# A minibinder against a Sphaerobolus stellatus F-box domain-containing protein

The binder covers a surface near the start of the target chain, made up of a strand, a short helix and the adjoining loops. The target is an F-box domain-containing protein from Sphaerobolus stellatus. Structures and outcomes alike are computed rather than measured, so every statement about binding is a prediction.

Target sequence: MRTYNWDFLDLFDGPKLQALTIARRTPINPCPLRDITFPHFTCLTRLKLSCFKIDHIAVDQITKACPKLEELVFFLCRVKSFLGDDEDTCRLLEMGIRCVIFDGGEISARVLRKLLVRLADRAKLQPDEARIAVRAIRERGRGERNKIEKLEKEFSGIFEAILPTG

Starting binder: MARLKIKLTSYYSDDGKSLIIILPVTLDDRDIGEIIIIIGDYERDNDEGEPPKPEDIIIDDIDVDDLIEELKRRLREIRKLIYR

Predicted starting complex, target first:
């Protein structure tokens, strides 16, 4: 798989850069996000990524590339992991992220729980600053749906789940 | 043979305060993705500068470095409109 290089986008970096969307269509081989080379976006506050495979290495790369990020949207992404096992890998939460949205892709309740526990610890200081949302994720079976609904109840101040009926 | 195309289109948001830049990407006429860049706090003082005009950039798979240089050239022109 060829590595994609989007370094030319650094030409748009500047104090007025608000948002960036990088979207793939699914017909191309799955692309782990860690295979994308990002420029450093000093002012970017909103990032949307579509149709990538996400792991904790990629998340760490995003936080290093986008230190001012406030909103991160994963649309139709397959999330394998989000936080590493190292206690120091919560950089995303320390940088003042307000919103992380997983829309229409795949993420397990186990990955979500790990993230929500860390976010809840931060929210004890300022309980309305950060939110995680899950929308329209692909159904993985009734047991997983029930686990996600339980997470919504357990973390109701910081987590919202909008799941398809059925 | 394989033909990668990147188009550049721009327009102002409905409230006129943001410049929206869209780069659709096709391979052999199939939509394979897009990049969307939003520049906020765009100042439109008595200069209603034209948004950058859409243009096709056509590149063979073999000549990726030439694509990058042409994109940089065009994007530098757009950047001058945004930040000056």
């Amino acid at each position: 798989m060829r590595t994609y290089n989007w370094d030319f986008l650094d030409l748009f970096d500047g104090p007025k850069l608000q948002a960036l969307t990088i979207a793939r269509r699914t017909p191309i081989n799955p692309c782990p996000l860690r295979d994308i080379t990002f420029p450093h976006f000093t002012c970017l506050t909103r990032l949307k990524l579509s149709c990538f495979k996400i792991d904790h290495i990629a998340v760490d790369q995003i936080t290093k590339a986008c230190p001012k990020l406030e909103e991160l949207v994963f649309f139709l992404c397959r999330v394998k992991s989000f936080l590493g096992d190292d206690e120091d890998t919560c950089r995303l939460l320390e940088m003042g992220i307000r919103c992380v949205i997983f829309d229409g892709g795949e993420i397990s309740a186990r990955v979500l729980r790990k993230l929500l526990v860390r976010l809840a610890d931060r929210a004890k200081l300022q309980p309305d600053e950060a939110r995680i949302a899950v929308r329209a994720i692909r159904e993985r079976g009734r047991g997983e749906r029930n686990k996600i609904e339980k997470l919504e109840k357990e973390f109701s101040g910081i987590f919202e789940a909008i799941l398809p009926t059925g | 043979m394989a033909r990668l195309k990147i188009k550049l289109t721009s327009y102002y948001s409905d409230d006129g305060k943001s410049l929206i830049i869209i780069l659709p990407v096709t391979l052999d006429d199939r939509d394979i993705g897009e990049i969307i860049i939003i520049i906020g706090d765009y100042e439109r003082d008595n200069d209603e500068g034209e948004p950058p005009k859409p243009e096709d950039i056509i590149i063979d798979d073999i000549d990726v470095d030439d694509l990058i240089e042409e994109l940089k050239r065009r994007l530098r022109e757009i950047r001058k409109l945004i930040y000056r």

The binder's fourth strand pairs with the target backbone from Lys16 to Arg25, while the binder's helix lies across target Phe8, Leu11 and Phe12. Each round mutates the best binder so far, called the parent, and is compared with it.

## The pairing strand and its neighbor

From what the model says, mutating isoleucine 38 to threonine likely enhances binding. Both residues hydrogen-bond through their backbone to target Gln18 and Ala19 and rest against Ala19, so the contacts do not explain the gain. Threonine keeps the branched shape that suits a strand, and its polarity may fit this site better. The mutation is carried forward.

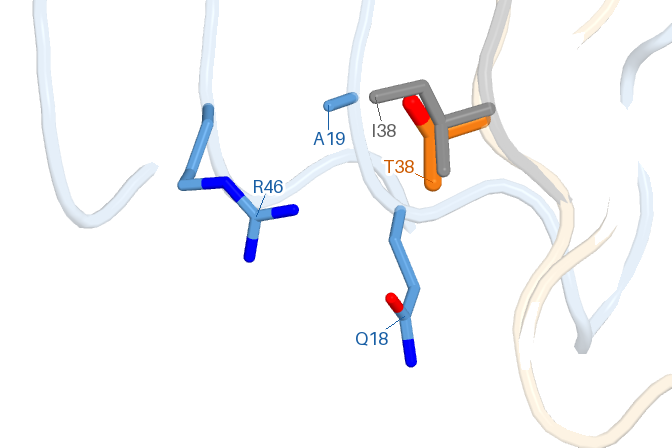
Isoleucine 38 to threonine near target Gln18, Ala19 and Arg46, with the old side chain gray, the new one orange and target residues blue. In every panel, a dashed line is a polar contact in that particular model; the text counts only contacts that most of the models share.

The next round combines isoleucine 21 to serine with isoleucine 37 to lysine, and predicted binding is greatly diminished. In the parent, these isoleucines touch target Phe12 from the third and fourth strands, but the variant cannot be placed reliably. Polar groups probably suit this aromatic neighborhood poorly, though neither mutation can be blamed individually.

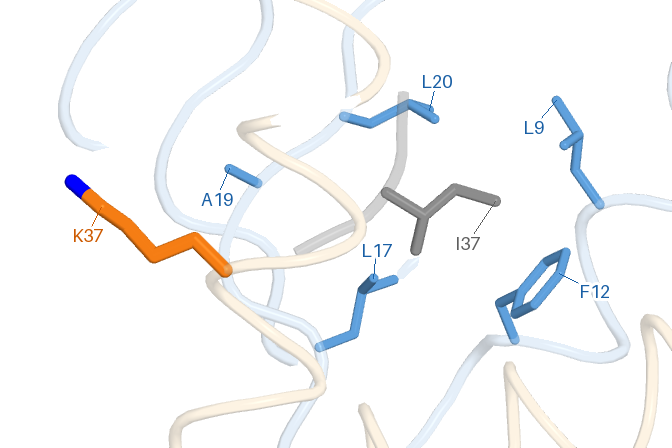
Isoleucine 37 to lysine, overlaid on the parent's pose, near target Leu9, Phe12, Leu17 and Leu20.

When isoleucine 21 is mutated to glycine, binding should weaken. The position loses its contact with target Phe12, although binder Leu23 and Ile35 now reach that ring, and binder Glu34 loses its salt bridge to target Arg25. Removing the side chain may loosen both the hydrophobic packing and the strand itself.

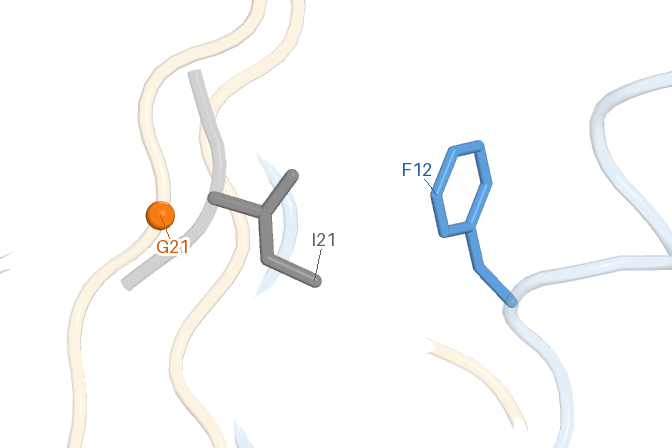
Isoleucine 21 to glycine beside target Phe12.

The model indicates that isoleucine 35 to glutamate likely causes a large loss of binding. This fourth-strand isoleucine nestles against target Trp6, Phe8 and Leu9, whereas the variant has no dependable bound arrangement. The cost of burying a carboxylate among nonpolar groups is a plausible cause.

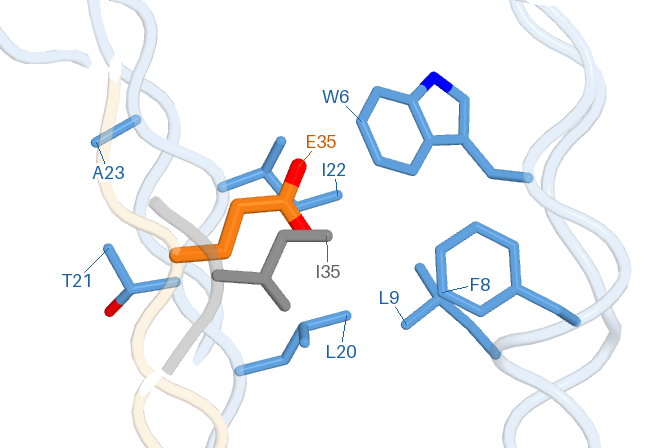
Isoleucine 35 to glutamate, overlaid on the parent's pose, near target Trp6, Phe8 and Leu9.

## The strand, the helix and the terminal loop

With isoleucine 32 to aspartate and leucine 75 to tryptophan together, predicted binding is diminished. Binder Asp32 keeps the backbone hydrogen bond to target Arg25 and adds a salt bridge, while the salt bridge of binder Asp31 moves from that arginine to target Arg24. On the helix, Trp75 still touches target Leu11 and Phe12 and hydrogen-bonds to the Leu11 backbone, but loses Phe8. The new polar contacts may not repay the altered packing, although the two mutations' effects cannot be separated.

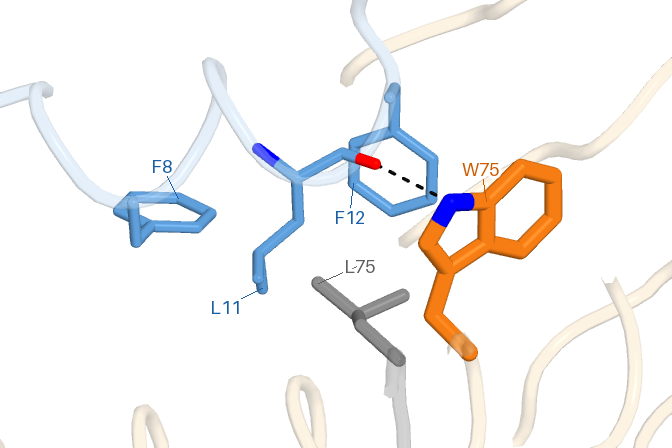
Leucine 75 to tryptophan beside target Phe8, Leu11 and Phe12.

When isoleucine 35 becomes lysine, binding should weaken sharply. The contacts with target Trp6, Phe8 and Leu9 give way to an uncertain placement of the binder. Since glutamate behaves similarly, this site appears to reject charge of either sign.

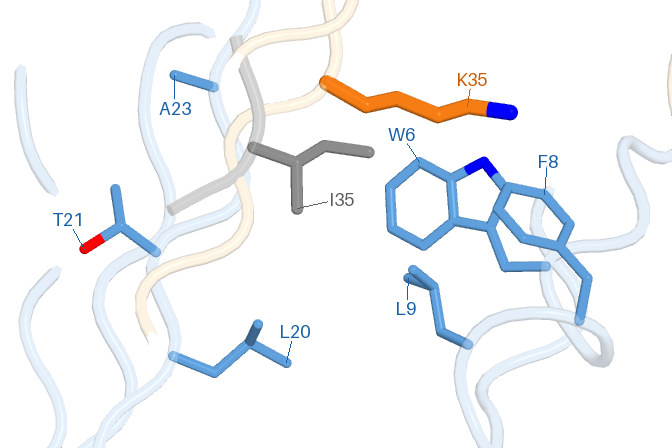
Isoleucine 35 to lysine near target Trp6, Phe8 and Leu9.

According to the model, tyrosine 83 to glutamate likely diminishes binding. From the binder's terminal loop, the tyrosine hydrogen-bonds to the backbone of target Phe12 and lies along the target loop from Asp13 to Lys16. Glutamate makes no lasting contact, presumably because it lacks the broad ring and may be repelled by Asp13.

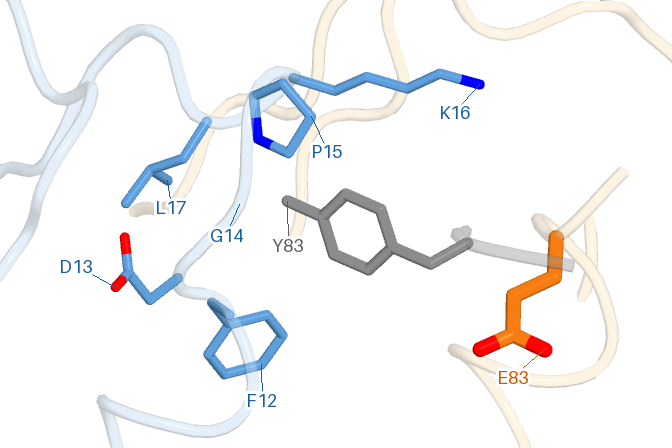
Tyrosine 83 to glutamate beside target Phe12 and the loop from Asp13 to Leu17.

For the isoleucine 35 to phenylalanine mutant, predicted binding is enhanced. The ring keeps target Phe8 and Leu9 and exchanges Trp6 for Ile22. Elsewhere, binder Tyr83 gains contact with target Phe12 as binder Ile21 loses it. An uncharged, hydrophobic side chain seems to suit this site, and the variant becomes the parent.

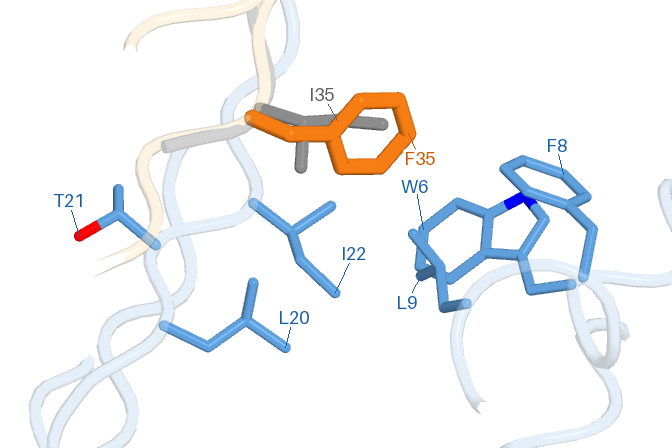
Isoleucine 35 to phenylalanine among target Trp6, Phe8, Leu9 and Ile22.

When glycine 40 is replaced by histidine, binding should fall steeply. The glycine ends the pairing strand with a backbone hydrogen bond to target Lys16, and the model cannot settle on a complex without it. A side chain may crowd the target here or disfavor a backbone shape that glycine adopts easily.

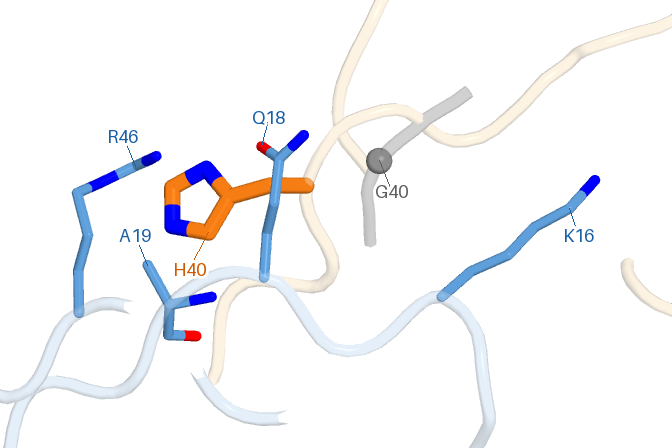
Glycine 40 to histidine, overlaid on the parent's pose, near target Lys16, Gln18, Ala19 and Arg46.

By the model's estimate, lysine 72 to isoleucine likely reduces binding. Both helix residues touch target Phe8 and Leu11, but only lysine reaches target Asp7 and forms a salt bridge. Lysine probably fits because its hydrocarbon stem covers the nonpolar patch while its charged tip meets the acidic rim.

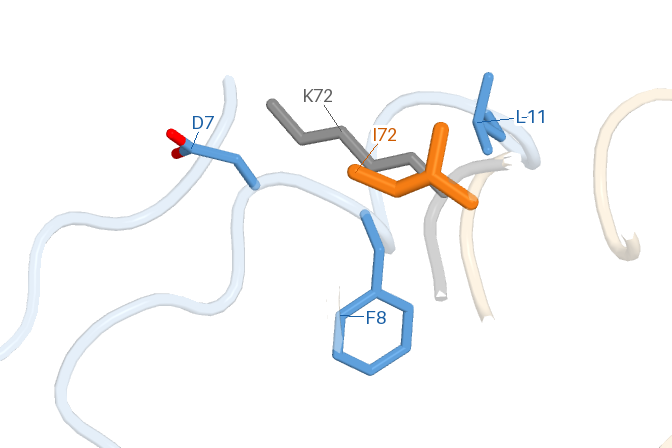
Lysine 72 to isoleucine beside target Asp7, Phe8 and Leu11.

## The sheet face around target Phe12

In the isoleucine 37 to threonine mutant, predicted binding is greatly diminished. The parent's isoleucine leans on target Phe12, while the variant finds no convincing position on the target. The substitution favored at position 38 thus fares badly next door. Adjacent strand residues point to opposite faces, and this face apparently needs hydrophobic bulk.

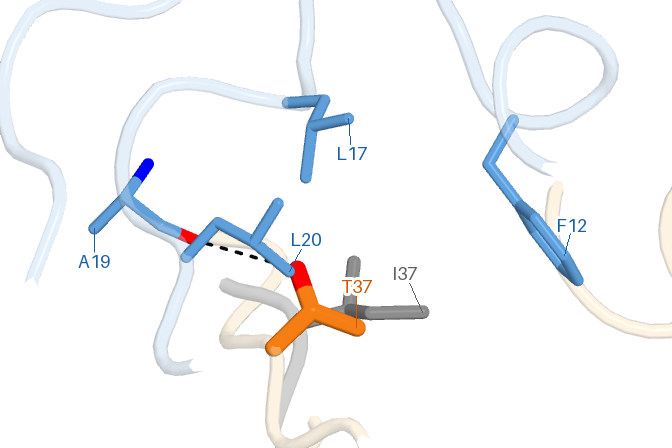
Isoleucine 37 to threonine near target Phe12, Leu17, Ala19 and Leu20.

When alanine 2 to leucine and phenylalanine 35 to valine are applied together, binding should strengthen. Position 2, in the first strand, has no steady contact before or after. Binder Val35 gives up target Phe8, Leu9 and Ile22 and only grazes Leu20 and Thr21, while binder Leu23 gains target Phe12 and binder Ile37 gains target Leu17. The smaller residue may let its neighbors settle closer, but neither mutation can be credited alone. Both are kept.

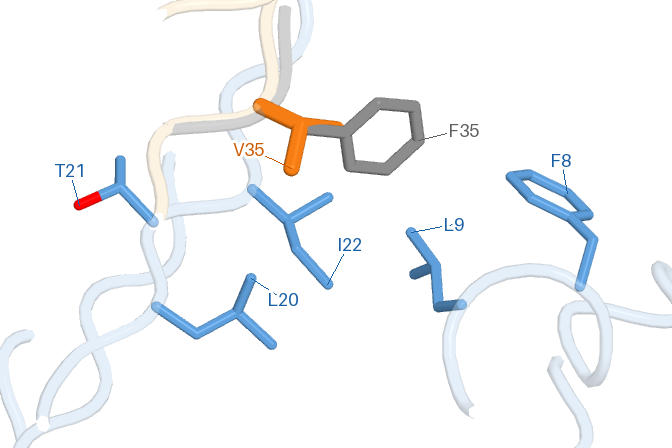
Phenylalanine 35 to valine near target Phe8, Leu9, Leu20, Thr21 and Ile22.

The model suggests that leucine 23 to phenylalanine likely enhances binding. This third-strand position touches target Phe12 before and after, and binder Val35 now joins it there. Binder Lys72 and Arg79 also gain packing against target Asp7 and Leu11, respectively. The larger ring plausibly fills the space around Phe12 more completely, and it is carried forward.

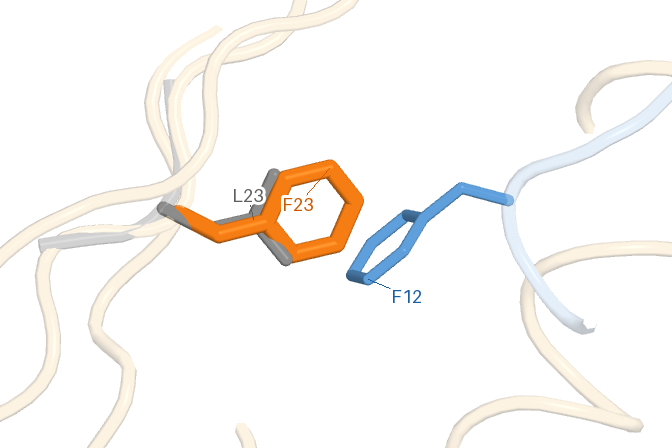
Leucine 23 to phenylalanine beside target Phe12.

## The strand's edge and the helix face

With aspartate 31 mutated to asparagine, predicted binding drops sharply. Asparagine still lies against target Arg25 at the start of the pairing strand, but the salt bridge is gone, as is the contact between binder Val35 and target Phe12. Because the two side chains are nearly the same shape, the lost charge is the likely cause.

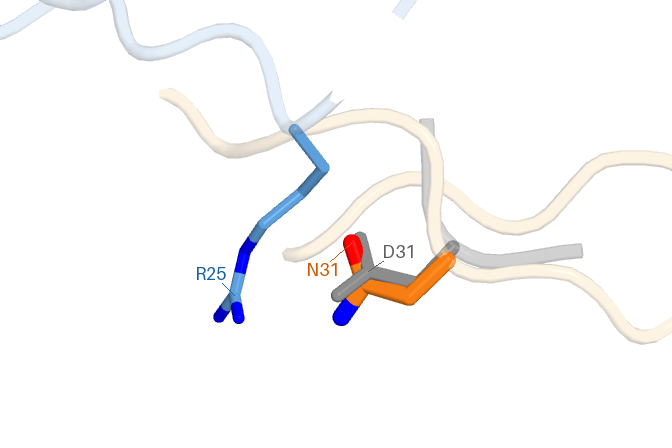
Aspartate 31 to asparagine beside target Arg25.

When isoleucine 68 is changed to leucine, binding should weaken. This helix position keeps target Phe8 and adds Asp7, and binder Ile78 and Ile82 reach target Phe12. However, binder Val35 shifts from Phe12 to target Leu9, and binder Tyr83 loses its hydrogen bond to the Phe12 backbone. The different branching may shift how the helix sits.

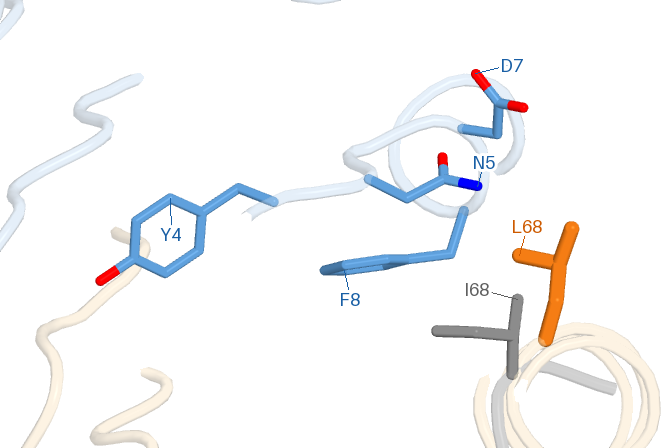
Isoleucine 68 to leucine near target Tyr4, Asn5, Asp7 and Phe8.

From the model's results, isoleucine 68 to methionine likely diminishes binding too. Contact with target Phe8 persists and binder Ile39 gains target Leu17, but binder Arg79 and Tyr83 lose packing against target Leu11 and Pro15, respectively. The local contacts explain little, though both replacements suggest a preference for isoleucine's compact shape.

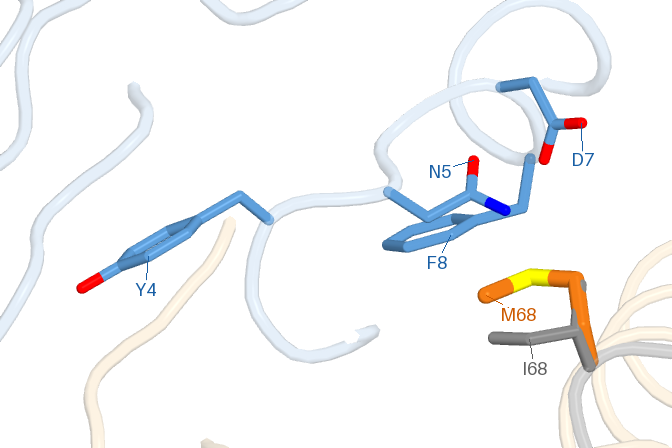
Isoleucine 68 to methionine near target Tyr4, Asn5, Asp7 and Phe8.

For the arginine 79 to tyrosine mutant, predicted binding is greatly diminished. The arginine reaches from the binder's helix to lie against target Leu11 and hydrogen-bond to the backbone of Leu11 and Asp13. With tyrosine, the model offers no trustworthy complex. A rigid ring probably cannot reproduce the way arginine caps the end of the target's short helix.

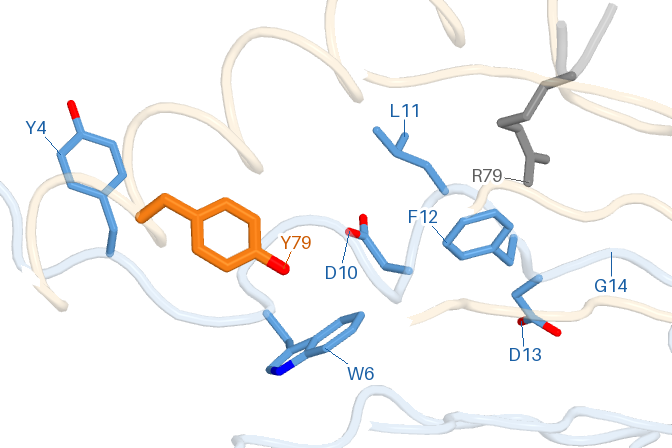
Arginine 79 to tyrosine, overlaid on the parent's pose, near target Asp10, Leu11, Phe12 and Asp13.

## The resulting design

The best design carries alanine 2 to leucine, leucine 23 to phenylalanine, isoleucine 35 to valine and isoleucine 38 to threonine. It is predicted to bind far better than the starting binder, and its interface is modeled with confidence.

Final binder: MLRLKIKLTSYYSDDGKSLIIIFPVTLDDRDIGEVIITIGDYERDNDEGEPPKPEDIIIDDIDVDDLIEELKRRLREIRKLIYR

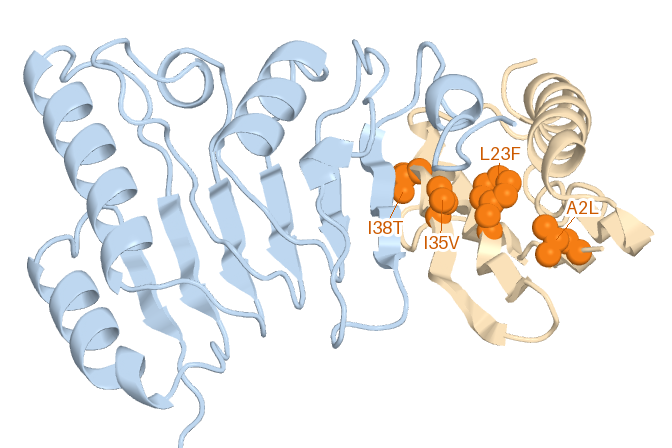
The final complex, with the target pale blue, the binder pale orange and side chains that differ from the start as orange spheres.

## What this target wants from a binder

The predictions favor a strand that pairs with the target backbone from Lys16 to Arg25, with a negative charge at binder position 31 facing target Arg25, threonine at 38 and glycine at 40. They also favor hydrophobic side chains around target Phe12, supplied by binder Phe23, Val35 and Ile37. Position 35 accepts nonpolar residues of quite different sizes.

On the binder's helix, Ile68, Leu71 and Leu75 cover target Phe8, with Leu75 extending to Leu11 and Phe12. At the rim, the predictions favor binder Lys72 for target Asp7, binder Arg79 for the backbone of target Leu11 and Asp13, and binder Tyr83 for the loop after target Phe12.

The changes predicted to cost most are a charge at binder position 35, a polar residue at 37, histidine at 40, and loss of Asp31 or Arg79. Smaller predicted losses argue against glycine at 21, leucine or methionine at 68, isoleucine at 72 and glutamate at 83.